The target is an FHA domain-containing protein from unclassified Candidatus Peregrinibacteria.

Target sequence: MTTPAPLFLTLGTTRVRVTKSPTIVGRHWTADIRLPLADVSRRHCELLWKNDQWTVRDLESLNGTSVNENQINKEIPLQEGDILRIGSFALHVAFAAEEEGE

Starting minibinder sequence: DDSEFQYLLRYLLRIFKRNFEKGKPFNITGPLRKFKKYSDERKRKILEQLSEIIFRYIIKKRGFEIEVQ

In silico complex, binder last:
Amino acid sequence: MTTPAPLFLTLGTTRVRVTKSPTIVGRHWTADIRLPLADVSRRHCELLWKNDQWTVRDLESLNGTSVNENQINKEIPLQEGDILRIGSFALHVAFAAEEEGE
Amino acid sequence: DDSEFQYLLRYLLRIFKRNFEKGKPFNITGPLRKFKKYSDERKRKILEQLSEIIFRYIIKKRGFEIEVQ
Repeated sequence: MTTPAPLFLTLGTTRVRVTKSPTIVGRHWTADIRLPLADVSRRHCELLWKNDQWTVRDLESLNGTSVNENQINKEIPLQEGDILRIGSFALHVAFAAEEEGE
Repeated sequence: DDSEFQYLLRYLLRIFKRNFEKGKPFNITGPLRKFKKYSDERKRKILEQLSEIIFRYIIKKRGFEIEVQ
């Protein structure tokens, strides 16, 4: 059993670190990453550490979850530089903190 | 004009902050009705900047809600 490596999600100059699997993204206050926009479902998607990589799975959201402008229909691995879209939020995926970032 | 842009951005952020403090979801399309005279490109620029500021506000206000132990 390996400890999840950090996943970084960035929008603009704001970066968040994800280290827990599963991490729930959604509009509801119980979500681990709460995005309070009407176009985000209460439980929208989840981030999972599996097989030494981060994956994303849509939780039957109303508007879907997209990676690089492609709406996902199954759990897929996230890659460095991917753009994860949840409603109006387009989050940039990275696995190492940028030395110049922030 | 940059001043009108900044006014509209602050207006939208005020609505967002009010809804956020009340636990209500922010419906960006409703307030954007005042922007019908703006081009799609200008609307996209507003949404892009608004999304970045909202994301920062959420992260700062909630502490680090998405960095779980």

Every structure and binding outcome here is a computed prediction, with no experimental measurement behind it.

## Mutant 1: R56T

With R56T on the binder, predicted affinity roughly matches that of the template, the best design so far. Arg56, in binder helix 3, rests against target Thr14. The mutant cannot be placed reliably on the target, but the outcome suggests that a small polar side chain can stand in for arginine. The template is unchanged.

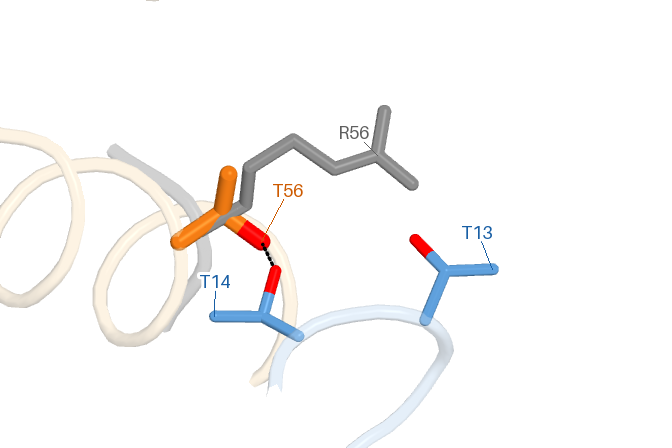
R56T beside target Thr13 and Thr14, with the old side chain gray, the new one orange and target residues blue. In every panel, a dashed line is a polar contact in that particular model; a bond that most other predictions lack is treated as absent in the text.

## Mutant 2: F26M, R56Q, V68I

If you make F26M, R56Q and V68I, predicted binding stays about level, and the template stays too. Binder loop residue Phe26 touches target Leu37 and forms backbone hydrogen bonds with Pro36 and Ala38, bonds that methionine could also make. Gln56 remains polar, and Val68 has no steady contact to lose. The new contacts are uncertain.

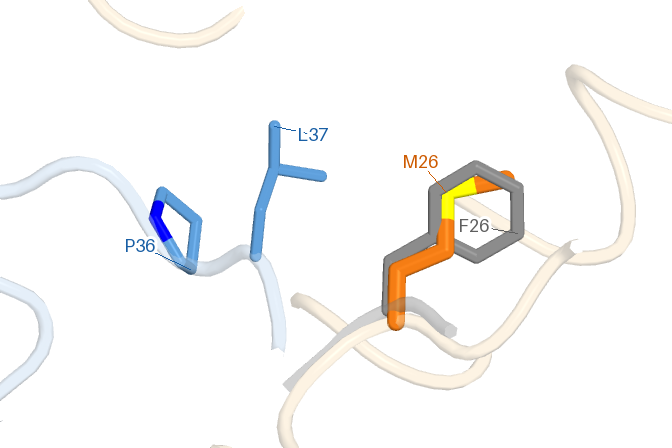
F26M near target Pro36 and Leu37, with the mutant laid onto the template's pose.

## Mutant 3: F55M, I66M, E67K

Compared with the template, the binder carrying F55M, I66M and E67K shows a predicted loss of affinity and is dropped. Phe55, in helix 3, lies against a largely hydrophobic patch on the target: Leu11, Thr14, Val16, Leu35, Phe89 and Leu91. Binder strand residues Ile66 and Glu67 make no lasting contact. Losing the ring is a plausible cause, though the replacements are not separated and the mutant's pose is unresolved.

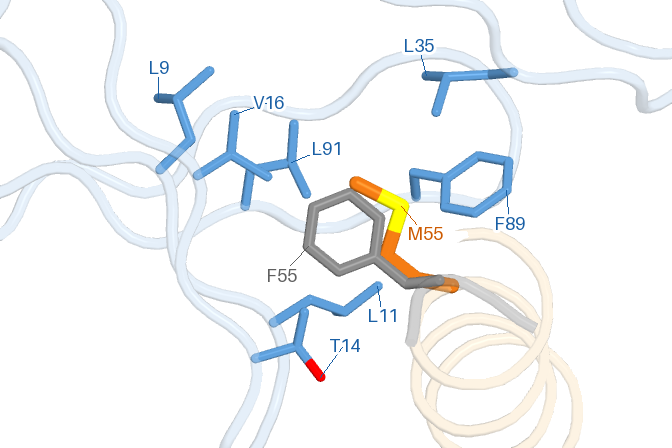
F55M among target Leu11, Val16, Leu35, Phe89 and Leu91.

## Mutant 4: V68R

V68R leaves modelled affinity about equal to the template's and is not kept. Neither valine nor arginine at this strand position holds on to the target. Elsewhere, binder Asn27 comes to touch target Ala38, without evident benefit.

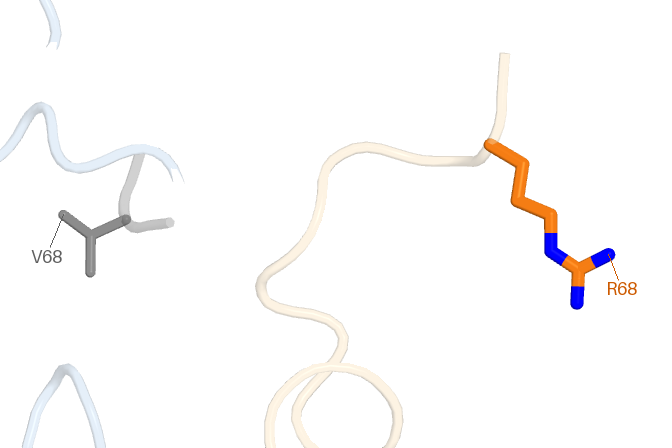
V68R, with the old binder laid onto the new pose and no target residue close enough to draw.

## Mutant 5: E52L, R56F, R62Y

Make E52L, R56F and R62Y, and predicted binding goes down, so the template stands. In helix 3, Glu52 meets target Gly12, Arg56 meets Thr14, and Arg62 grazes Trp29 and Arg34. Each replacement trades a charge for a more hydrophobic group, which may suit these fairly polar surroundings poorly. No dependable pose shows which one matters.

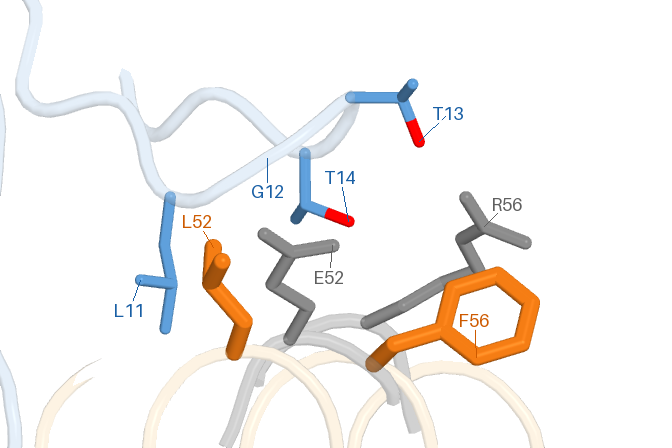
E52L and R56F beside target Leu11, Gly12, Thr13 and Thr14.

## Mutant 6: F26W

The binder carrying F26W shows little change in predicted affinity and is set aside. Where the larger ring would lie is unclear. As with methionine, the tolerance fits a position that grips target Pro36 and Ala38 through its backbone and may only need something hydrophobic beside Leu37.

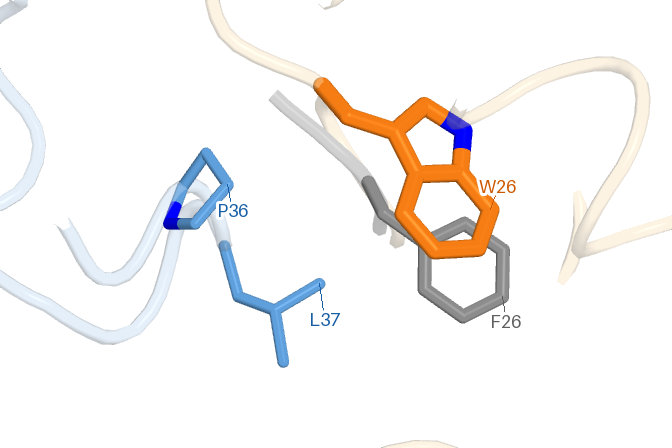
F26W next to target Pro36 and Leu37.

## Mutant 7: F55H

With F55H, computed affinity decreases relative to the template, which keeps Phe55. This time the position is tested alone. Histidine is aromatic but smaller and more polar, so it probably covers target Leu11, Val16, Phe89 and their neighbours less well. The model offers no firm placement to confirm this.

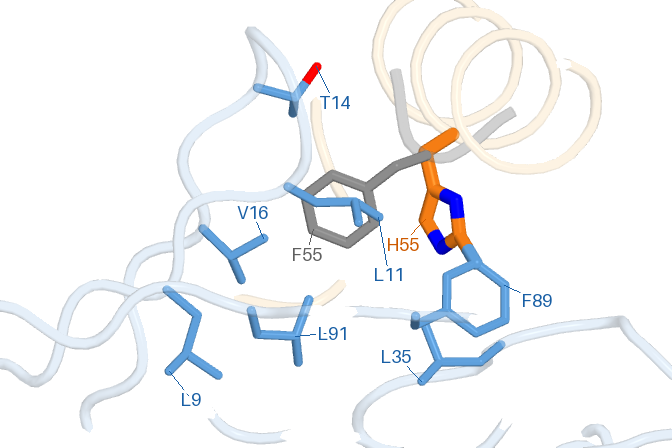
F55H facing target Leu11, Val16, Leu35, Phe89 and Leu91.

## Mutant 8: R56V

If you make R56V, predicted binding drops, and the replacement is discarded. Its contacts are unresolved, but compare the tolerated threonine, which has nearly the same shape with a hydroxyl in place of a methyl. Polarity seems to matter beside target Thr14, a reading that also fits the mutants containing Gln56 and Phe56.

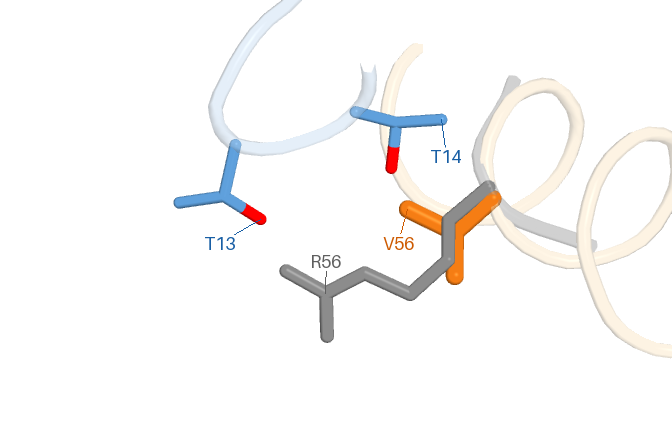
R56V beside target Thr13 and Thr14.

## Mutant 9: F16W, I54T, F55Q

Against the template, the binder carrying F16W, I54T and F55Q loses predicted affinity and goes no further. Phe16, in helix 1, touches target Pro36, and Ile54 touches Phe89 next to the patch under Phe55. Threonine and glutamine plausibly strip hydrophobic surface from this region. Tryptophan may contribute too, and the pose is too uncertain to tell.

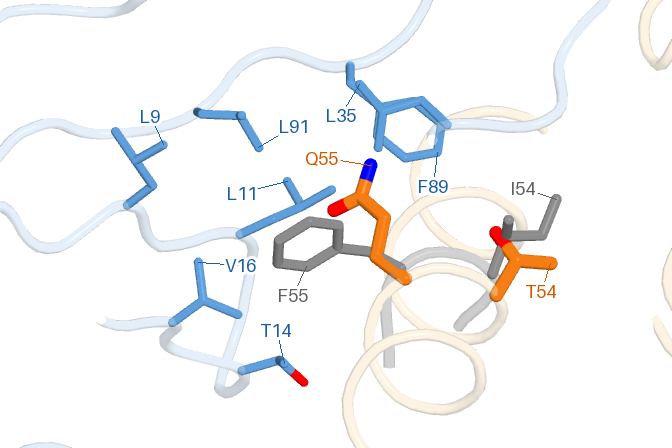
F55Q and I54T near target Leu11, Val16, Phe89 and Leu91, with the mutant laid onto the template's pose.

## Mutant 10: V68D

V68D gives a predicted affinity close to the template's and is not adopted. The mutant has no well-defined pose. Still, position 68 has now accepted hydrophobic, positive and negative side chains, as expected of one that stays clear of the target.

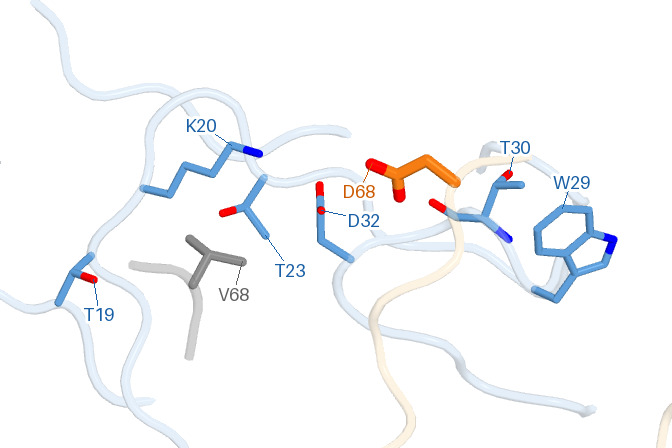
V68D with target Thr19, Lys20, Trp29 and Asp32, the mutant laid onto the template's pose.

## Mutant 11: F20Y, Y38F, E67T

Introduce F20Y, Y38F and E67T, and modelled binding hardly moves, leaving the template in place. Tyr20, in binder helix 1, leans on target Pro36 just as phenylalanine does, so the ring seems sufficient with or without a hydroxyl. Binder positions 38 and 67 make no steady contact before or after.

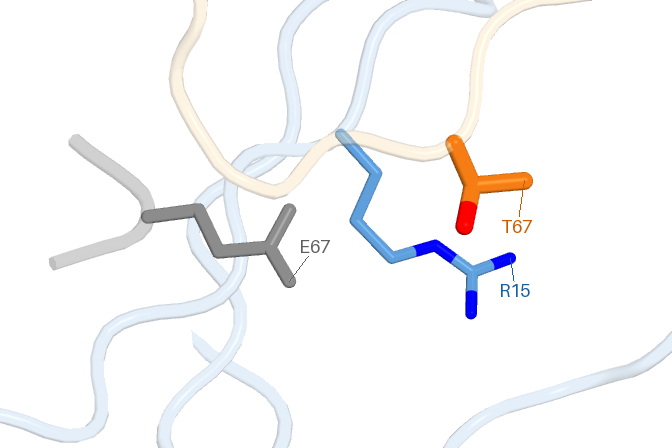
E67T near target Arg15, with the old binder laid onto the new pose.

## Mutant 12: F55E, I58F, E65R

The binder carrying F55E, I58F and E65R is predicted to have less affinity than the template and is rejected. Ile58 normally rests on target Pro36, while loop residue Glu65 has no stable partner. A carboxylate on the hydrophobic patch in place of Phe55 would be costly. That is the likeliest explanation, although it is not isolated and the new contacts are unknown.

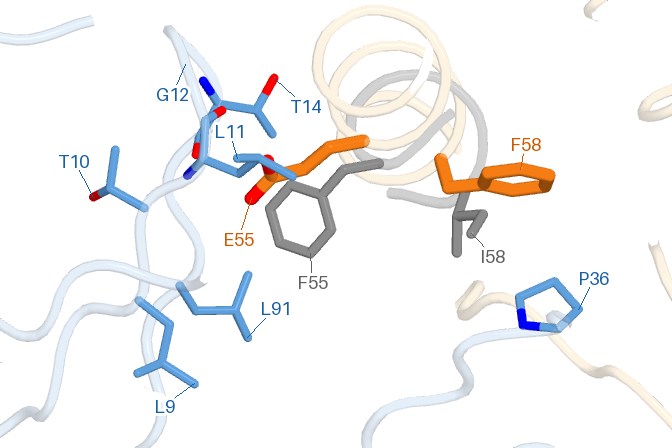
F55E and I58F near target Leu11, Thr14, Pro36 and Leu91, with the mutant laid onto the template's pose.

## Mutant 13: R62Q

With R62Q, predicted affinity increases, and this mutant becomes the template. Arg62 only brushes target Trp29 and Arg34, whereas Gln62 lies against Arg34 and hydrogen-bonds to its backbone. A neutral amide can plausibly approach that arginine without repulsion between like charges. Binder Pro25 also gains a contact with target Leu37.

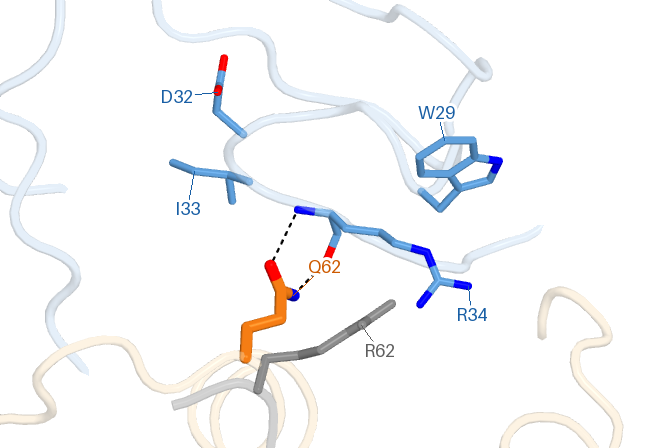
R62Q beside target Trp29, Asp32, Ile33 and Arg34.

## Mutant 14: Q69N

If you make Q69N, predicted binding stays much the same, so Gln69 is retained. This terminal binder residue only skims target Thr13 with either amide, and shortening it has little to disturb.

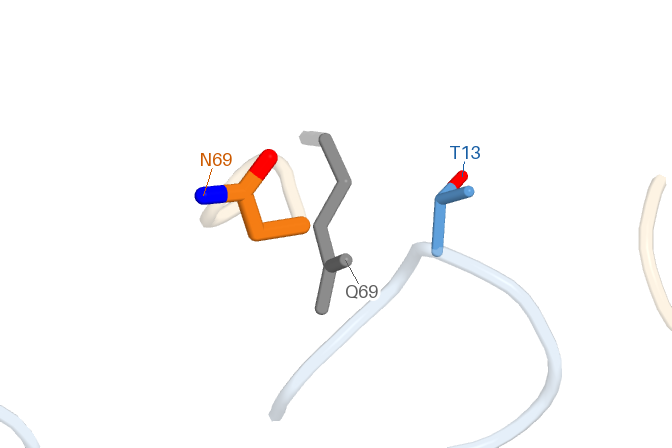
Q69N near target Thr13.

## Mutant 15: I58Q, Q62K, E67K

Compared with the template, the binder carrying I58Q, Q62K and E67K shows a large predicted loss of affinity and is abandoned. In the current template, Ile58 covers target Pro36, Gln62 bonds to the backbone of Arg34, and Glu67 forms a salt bridge with Arg15. The replacements make a hydrophobic contact polar and put lysines where they could face target arginines. Any of these could hurt, and no reliable pose distinguishes them.

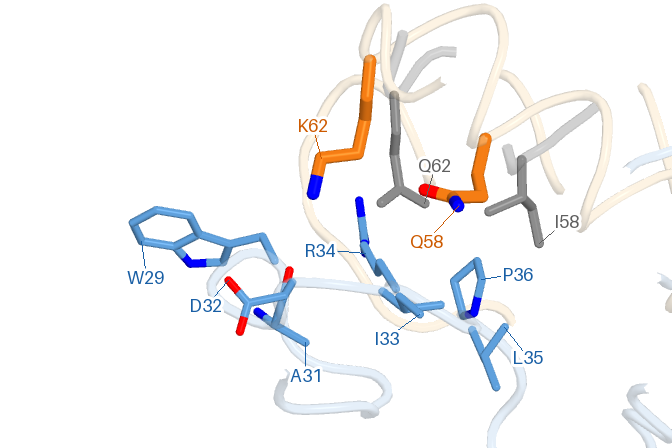
I58Q and Q62K near target Asp32, Ile33, Arg34 and Pro36.

## Mutant 16: I59M

I59M raises computed affinity above the template's and is carried forward alongside R62Q. Ile59, in helix 3, contacts target Thr14 and Val16, while Met59 keeps Val16 and exchanges Thr14 for Ile33. The longer, unbranched side chain apparently reaches a more hydrophobic partner. Binder Ser51 also settles against target Leu11.

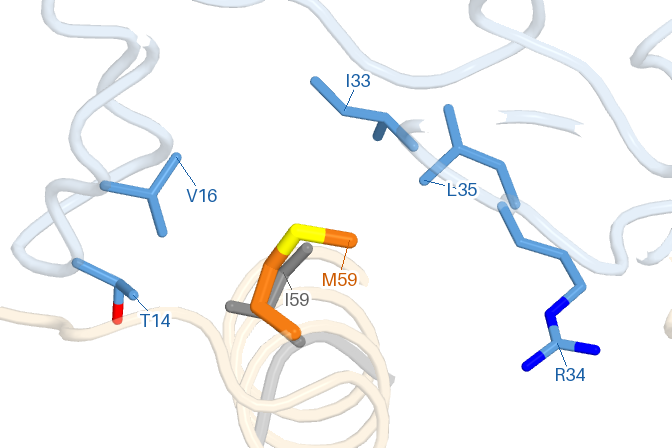
I59M among target Thr14, Val16, Ile33 and Leu35.

## Mutant 17: E52D, I66V, E67T

Make E52D, I66V and E67T, and predicted binding goes up, so all are kept. Asp52 preserves what Glu52 does in the template, touching target Leu11, Gly12 and Thr13 and hydrogen-bonding to Thr13 and Thr14. Ile66 presses on target Thr14, whereas Val66 only grazes Thr14, Arg15 and Val16. Thr67 gives up the salt bridge to target Arg15 but retains the backbone hydrogen bond.

Nearby, binder Glu65 gains a backbone hydrogen bond and a salt bridge with target Arg17. The binder strand may therefore pair better with the target's strand, though no single replacement can take the credit.

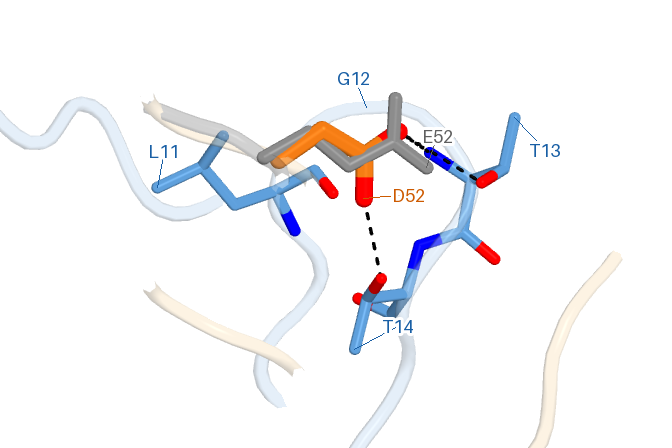
E52D beside target Leu11, Gly12, Thr13 and Thr14.

## What the target asks of a binder

The best design combines R62Q, I59M, E52D, I66V and E67T. It is predicted to bind far better than the starting design, and its interface is modelled with confidence.

Final sequence: DDSEFQYLLRYLLRIFKRNFEKGKPFNITGPLRKFKKYSDERKRKILEQLSDIIFRYIMKKQGFEVTVQ

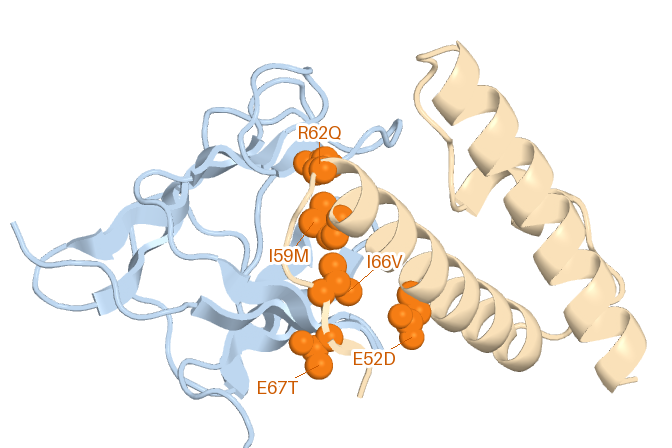
The final complex, with the target pale blue, the binder pale orange and side chains that differ from the start as orange spheres.

The predictions favor a hydrophobic centre on binder helix 3: Phe55 against target Leu11, Val16, Phe89 and Leu91, Met59 reaching Ile33, and Ile58 on Pro36. Around it they favor polar side chains, with an acid at position 52 and a polar residue at 56 beside target Thr13 and Thr14, and neutral Gln62 at Arg34.

Backbone hydrogen bonds secure the edges. Binder Phe26 pairs with target Pro36 and Ala38, while Glu65, Thr67 and Gln69 pair with Arg17, Arg15 and Thr13, respectively. Positions 20 and 26 appear to accept other large aromatic side chains, and position 68 tolerates varied chemistry.

The predictions argue against replacing Phe55, since every mutant lacking it fares worse, and against a hydrophobic residue at 56. More tentatively, they disfavor a polar residue at 58 and positive charges facing the target's arginines.